Shaping a minibinder against a SleB domain protein

The target is a cell wall hydrolase SleB domain-containing protein from Opitutus sp. ER46, possibly just one domain of it. Its site spans helices and loops, mixing nonpolar side chains with charged ones.

Target sequence: MSCLHAGAIPYIVPPETPQTFSPTRPSSIAAPSILVSIPKYELSDADRQTIAACLILEAASQGDFGMRAVMSVIRNRARELPELFVPTVMKGKQFSALNSVTSGRESLRRLVARAQRDRMWPVALRIVDEAAGPKWHDPTGGATHYTRTGERTTWTRSLARTTTIGRHAFYR

Starting minibinder, 69 residues: MPDALLDGFDDLRRYFSRQMEALLARRRAAGDTERIDRADDIWKAAPRTEDNEDYLDLLIDAYFALYDA

Structure prediction before any mutation:
């Protein structure tokens, strides 16, 4: 019995085959007559809470300014597009605060519930709403990376230090 | 906050799949077939995986390809 199939894929539901995109596209793309402006993306409440939880777990101890600095890194990596905020923080190992969720060790609901207990939660939500809005001041000098002050990583030698805010050094 | 968003990997997969479908619809309306083809190539070329974290990263990579020049 060299091919035992009764044990199907483990309890984690197998991902669907990644072929939801059609490789064939119609050659009939209408000339720009259907070019419409892309609708403005608005963060859902779940998205807002996910990003706010990331801010809390990364920088609540550093107050409003520290959380704004982290939010600026998220925003810069997301190309200033709110629809990219959640993908940015969920990409594995990019923001350690969410590693427990992306690894499946903790539900997003549980992580958000932990973050909501922090007294800085209302401040984090306000920061997310401001970062998704039309006006934002980036205090990091355009940083796309940060680490704890004094930590060495492989990438700190290849990027320019821009500033230090709280316990974080920022780089671009 | 809906409990469904927070209950496990299937909800995360559905969340990102919905976001991908909405972005694809916007790219189709804009006539941007190049980014659609790149995202589709990423998904088709990637090895099949049963690891939830690897699948999520693949989905996110395809999602970002819809924004790359």
């Amino acid at each position: 019995m060299s091919c035992l199939h009764a044990g199907a894929i483990p309890y984690i539901v197998p991902p669907e085959t990644p072929q939801t995109f059609s490789p064939t596209r119609p050659s009939s793309i209408a000339a720009p007559s259907i070019l419409v402006s892309i609708p403005k993306y608005e963060l859902s409440d779940a998205d807002r809470q996910t990003i706010a939880a990331c801010l809390i777990l990364e920088a609540a101890s550093q107050g409003d300014f520290g959380m704004r600095a982290v939010m600026s890194v998220i925003r810069n990596r997301a190309r200033e597009l709110p629809e990219l905020f959640v993908p940015t923080v969920m990409k594995g190992k990019q923001f350690s605060a969410l590693n427990s969720v992306t690894s499946g060790r903790e539900s997003l609901r549980r992580l958000v519930a932990r973050a909501q207990r922090d007294r800085m939660w209302p401040v984090a939500l306000r920061i997310v709403d401001e970062a998704a809005g039309p006006k934002w001041h980036d205090p990091t000098g355009g940083a796309t990376h940060y680490t704890r002050t004094g930590e060495r990583t492989t990438w700190t030698r290849s990027l320019a230090r821009t500033t230090t805010i709280g316990r974080h050094a920022f780089y671009r | 906050m809906p409990d469904a968003l927070l209950d496990g990997f299937d909800d995360l997969r559905r969340y990102f799949s919905r976001q991908m479908e909405a972005l694809l619809a916007r790219r189709r309306a804009a006539g941007d077939t190049e980014r659609i083809d790149r995202a589709d190539d990423i998904w088709k070329a990637a090895p099949r995986t049963e690891d939830n974290e690897d699948y999520l990263d693949l989905l996110i990579d395809a999602y970002f390809a819809l924004y790359d020049a």

All structures and outcomes here are computed, and none has been checked by experiment. Substitutions are always in the binder, and each design is built on and compared with the current lead, initially the starting sequence.

Binder Leu24 grazes target Phe21, and binder Lys44 rests on target Pro23. Does changing leucine 24 to methionine and lysine 44 to tryptophan improve recognition? No, predicted recognition is about the same, and neither is kept. The methionine settles against Phe21 while the tryptophan finds no lasting partner, so gain and loss may cancel.

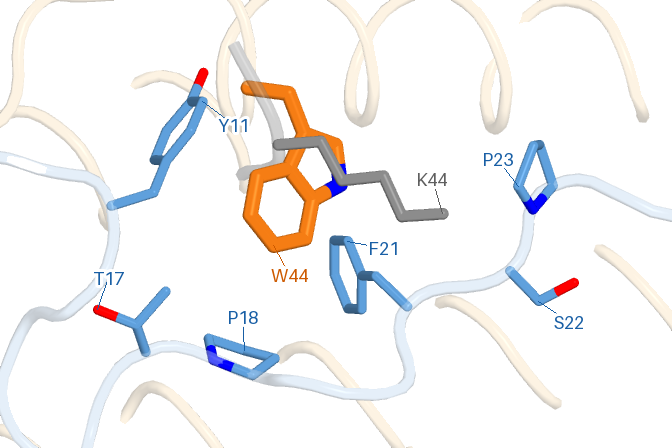
Lysine 44 to tryptophan near target Phe21 and Pro23, with the old side chain gray, the new one orange and target residues blue. These views use one predicted model apiece and draw its polar contacts as dashes; the text counts only contacts that most of the models share.

What is the net effect of changing that same lysine 44 to arginine? Essentially none is predicted, and the current lead stays. Arginine also lets go of target Pro23, suggesting that this contact matters little.

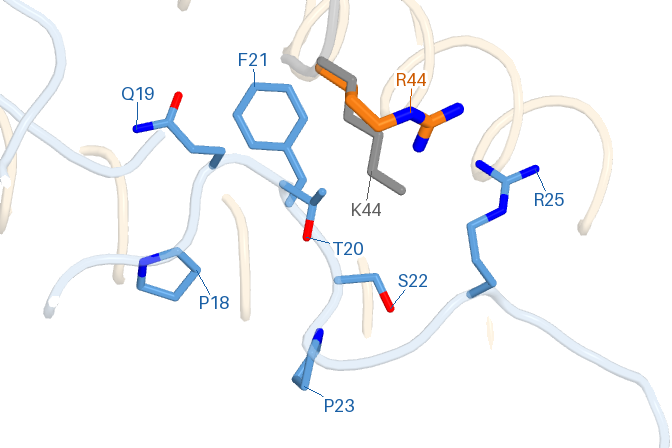
Lysine 44 to arginine, with target Phe21, Pro23 and Arg25.

Binder Pro2 has no stable contact, while binder Asp57 hydrogen-bonds to the backbone of target Gly92. Would changing proline 2 to serine and aspartate 57 to glutamine leave binding unaffected? No, predicted binding rises, and this becomes the current lead. The serine stays free, but the glutamine bonds to the backbones of target Met90 and Gly92 and lies against Lys91. Its longer reach may help, though neither substitution is tested alone.

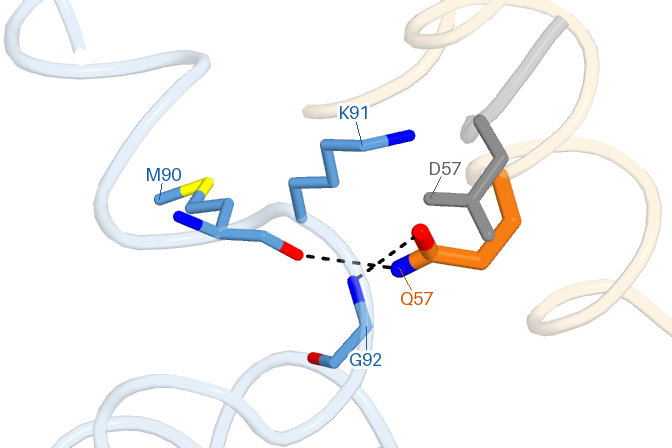
Aspartate 57 to glutamine, with target Met90, Lys91 and Gly92.

Binder Ile60 sits against target Met90 and Lys91. Does isoleucine 60 to glutamate improve recognition? No, modelled recognition worsens, so isoleucine stays. Glutamate forms a salt bridge with Lys91, but the binder sits differently, and the charge pair probably cannot replace nonpolar packing.

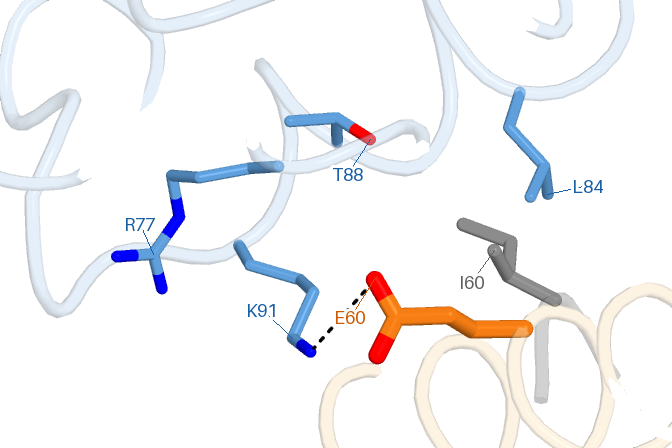
Isoleucine 60 to glutamate near target Thr88 and Lys91, with the old binder laid onto the new pose.

Binder Phe9 touches target Thr102, Ser103 and Gly104; binder Leu24 meets target Phe21, which binder Asp40 grazes; binder Phe64 covers target Leu84, Pro87, Thr88 and Lys91. What comes of changing phenylalanine 9 to tryptophan, leucine 24 to alanine, aspartate 40 to lysine and phenylalanine 64 to tyrosine? A large loss in predicted binding, and all are dropped. No reliable arrangement of the complex emerges, so contacts cannot assign blame.

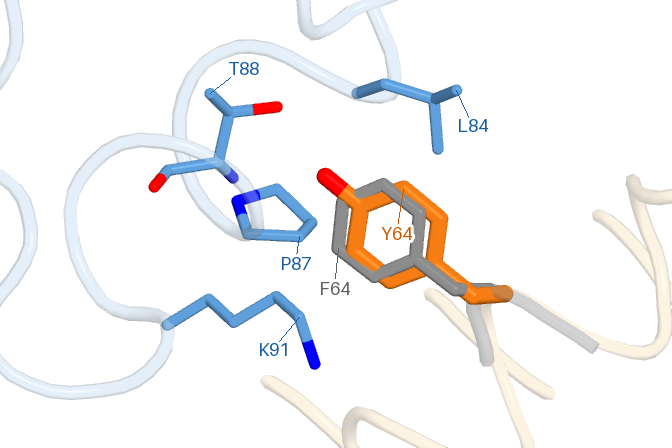
Phenylalanine 64 to tyrosine near target Leu84, Pro87, Thr88 and Lys91, with the variant laid onto the earlier pose.

Binder Gln19 only brushes target Tyr41 and Asp47. Is it true that glutamine 19 to histidine leaves binding unaffected? Yes, predicted binding is essentially unchanged, and the current lead stands. Histidine hydrogen-bonds to Tyr41 and touches target Glu83 and Pro87, but binder Tyr63 loses contacts, perhaps offsetting the gain.

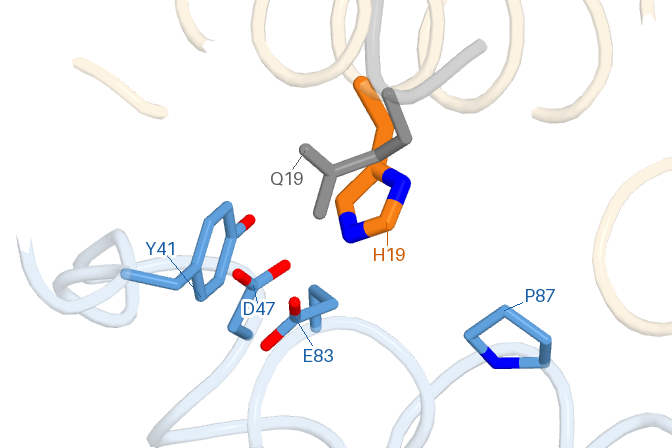
Glutamine 19 to histidine, with target Tyr41, Asp47, Glu83 and Pro87.

Binder Leu5 touches target Ala46 and Val112, binder Leu6 meets target Leu108, and binder Arg26 skims target Glu83. Does recognition improve with leucine 5 to valine, leucine 6 to proline, arginine 26 to alanine and, again, glutamine 19 to histidine? Yes, predicted recognition improves, and all four carry forward. The binder backbone at positions 5 to 7 now hydrogen-bonds to target Leu108 and Arg109, the histidine bonds to target Tyr41, and the alanine grazes target Pro39. Proline may stiffen the loop for this pairing, but the credit cannot be divided.

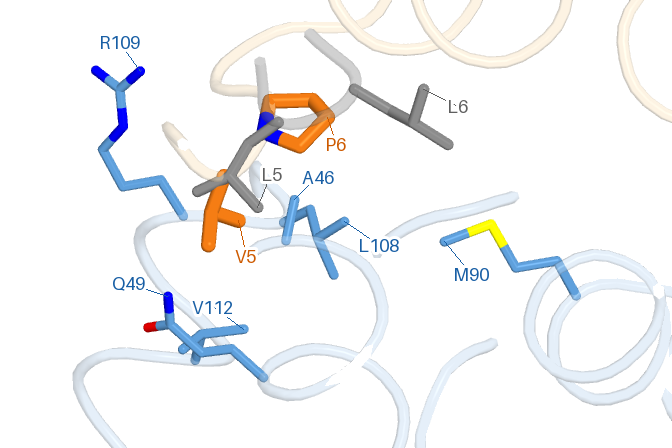
Leucine 5 to valine and leucine 6 to proline, with target Leu108, Arg109 and Val112.

Binder Glu53 touches target Thr102. Binder Tyr67 lies across target Leu81, Glu83 and Leu84, hydrogen-bonding to Glu83 and, through its backbone, to target Arg79. What is the net effect of glutamate 53 to phenylalanine with tyrosine 67 to isoleucine? A loss in computed binding, so neither stays. The phenylalanine spreads over target Thr102 to Gly104, but the isoleucine retains only Leu84. Losing tyrosine's reach and bonds is a plausible cause.

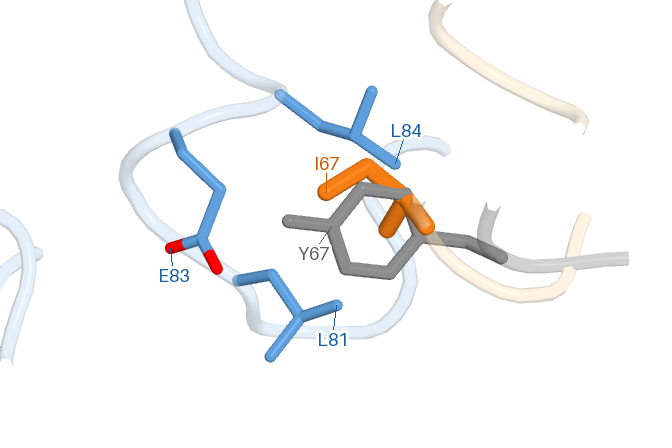
Tyrosine 67 to isoleucine near target Leu81, Glu83 and Leu84, with the old binder laid onto the new pose.

Binder Ile60 now contacts target Pro87, Met90 and Lys91, while binder Ala62 has no regular partner. Would isoleucine 60 to valine with alanine 62 to glycine leave binding unaffected? No, binding is predicted to rise, making this the current lead. Valine keeps Pro87 and Lys91, glycine stays free, and binder Phe64 reaches target Arg79. Smaller residues may let the helix settle, though the contacts offer no clear explanation.

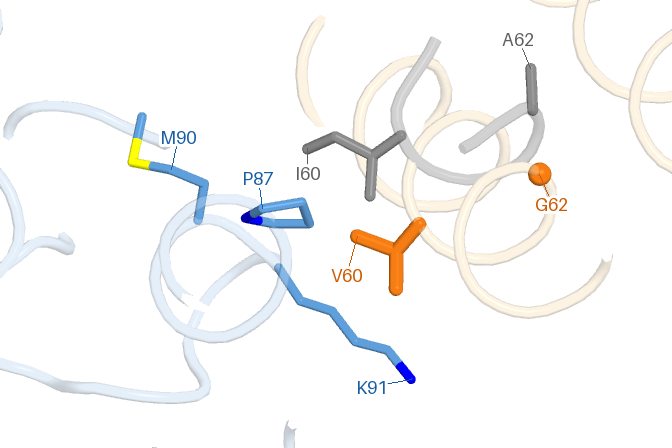
Isoleucine 60 to valine and alanine 62 to glycine, with target Pro87, Met90 and Lys91.

Binder Tyr63 leans on target Leu84 and Pro87. Does tyrosine 63 to isoleucine improve recognition? Yes, modelled recognition improves, and the substitution is kept. Isoleucine touches only Pro87, but binder Tyr15, Phe16 and His19 gain contacts with target Val86, Pro87 and Glu83, respectively. Removing the ring may let their helix approach.

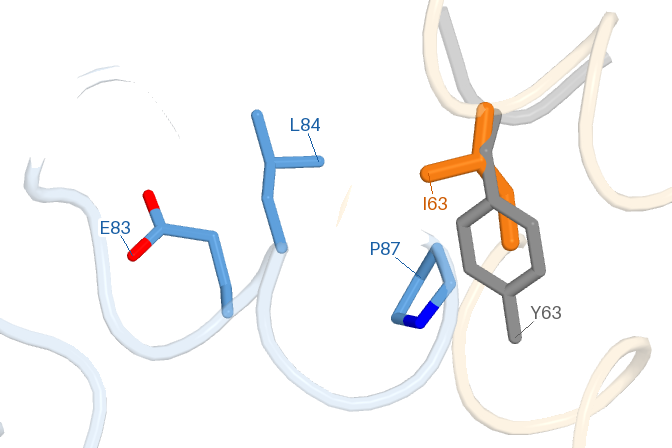
Tyrosine 63 to isoleucine, with target Glu83, Leu84 and Pro87.

Binder Ala4 scarcely reaches target Ala46 and Arg109. What does alanine 4 to valine do to binding? It brings a predicted net loss, so alanine stays. Valine makes the same faint contacts, which leave the result unexplained.

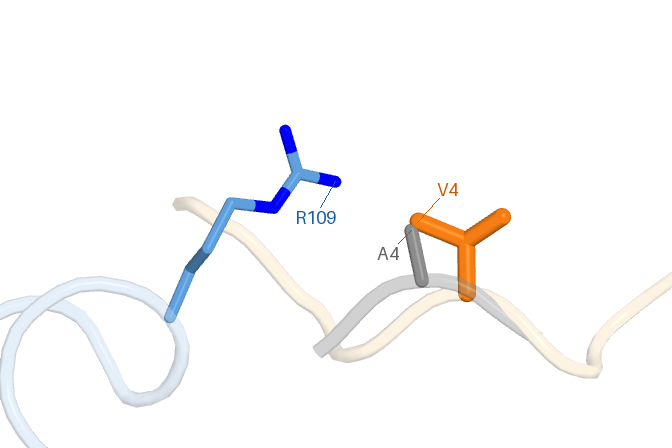
Alanine 4 to valine, with target Arg109.

Binder Leu23 rests on target Glu83, the residue bonded by the side chain of binder Tyr67. Would leucine 23 to valine with tyrosine 67 to histidine leave binding unaffected? No, predicted binding drops sharply, and both are discarded. Valine moves to target Ile38, while histidine keeps tyrosine's packing partners but loses its hydrogen bonds. A looser hold on Glu83 from both sides may be responsible.

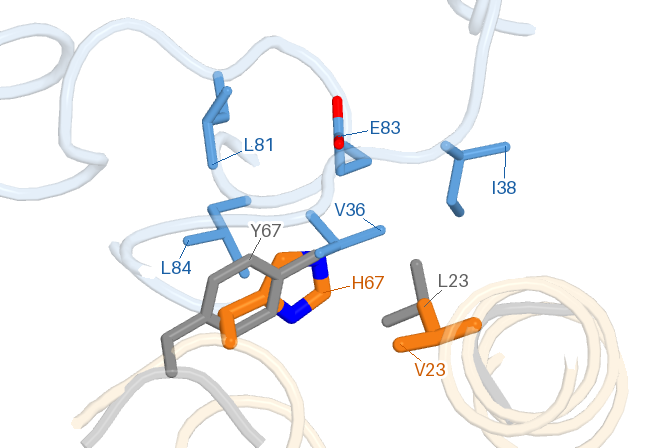
Tyrosine 67 to histidine and leucine 23 to valine near target Ile38 and Glu83, with the old binder laid onto the new pose.

Binder Leu24 by now has no lasting contact. Does recognition improve if leucine 24 to isoleucine accompanies tyrosine 67 to histidine instead? No, computed recognition worsens, and the current lead holds. Isoleucine stays free, and histidine touches only target Leu81 and Leu84. This again points toward target Glu83, although binder His19 also loses its bond to target Tyr41.

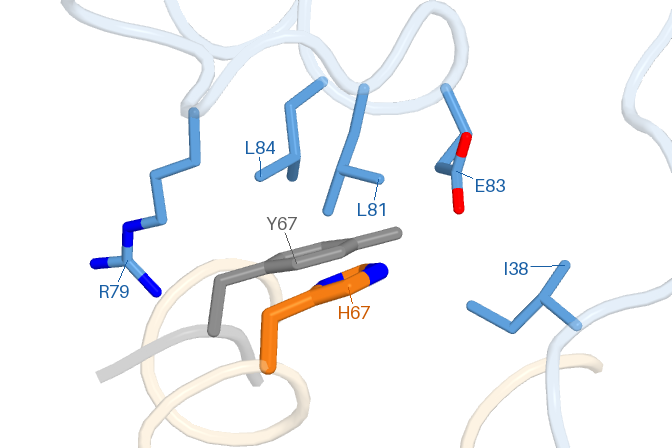
Tyrosine 67 to histidine, with target Arg79, Leu81, Glu83 and Leu84.

Binder Ala30 skims target Ile34, Val36 and Ile38; binder Lys44 is free; binder Glu53 pairs with target Lys93 and touches Thr102; binder Ile63 meets target Pro87. What is the net effect of alanine 30 to isoleucine, lysine 44 to glycine, glutamate 53 to isoleucine and isoleucine 63 to phenylalanine? A large loss in predicted binding, and none is retained. Binder Ile30 and Gly44 hold nothing steadily, binder Ile53 touches target Ser103, and the phenylalanine stays on Pro87. The lost salt bridge and restored bulk may both contribute.

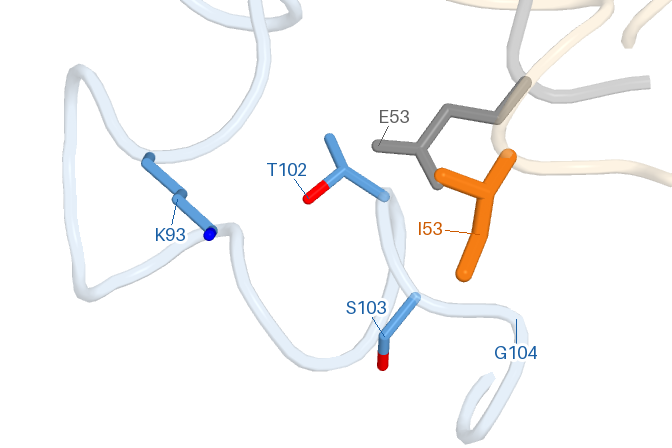
Glutamate 53 to isoleucine, with target Lys93, Thr102 and Ser103.

Binder Phe64 still spans target Leu84, Pro87, Thr88 and Lys91. Is it true that phenylalanine 64 to isoleucine leaves binding unaffected? No, modelled binding drops, so phenylalanine stays. Isoleucine reaches only Pro87, suggesting that this surface needs a ring's breadth.

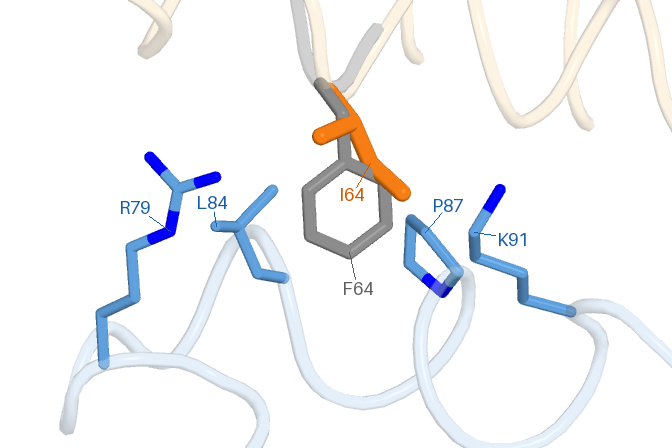
Phenylalanine 64 to isoleucine near target Leu84, Pro87 and Lys91, with the old binder laid onto the new pose.

The best design overall is the one that introduces tyrosine 63 to isoleucine. It also carries Ser2, Val5, Pro6, His19, Ala26, Gln57, Val60 and Gly62, and is predicted to bind far better than the start, with a confidently modelled interface.

Final sequence: MSDAVPDGFDDLRRYFSRHMEALLAARRAAGDTERIDRADDIWKAAPRTEDNEDYLQLLVDGIFALYDA

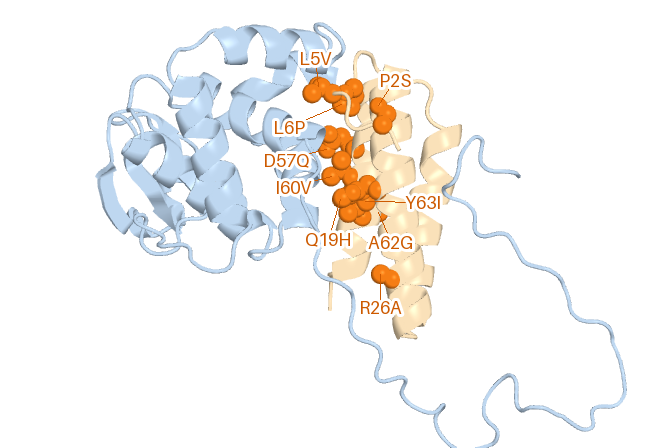
The final complex, with the target pale blue, the binder pale orange and side chains that differ from the start as orange spheres.

So what does this target want? The predictions favor nonpolar cover over target Leu84 to Lys91, supplied by binder Phe16, a broad Phe64, and compact Val60 and Ile63. Around that patch they favor polar anchors: binder Tyr67 bonding to target Glu83, binder Gln57 reaching the target backbone, and binder Glu53, Asp61 and Asp68 pairing with target Lys93, Lys91 and Arg79, respectively. They also favor a binder loop with Val5 and Pro6 lying along target Leu108 and Arg109.

In the binder, the predictions argue against glutamate at 60, isoleucine at 64 and valine at 4. Replacing Tyr67 also looks costly, though that is seen only alongside other substitutions.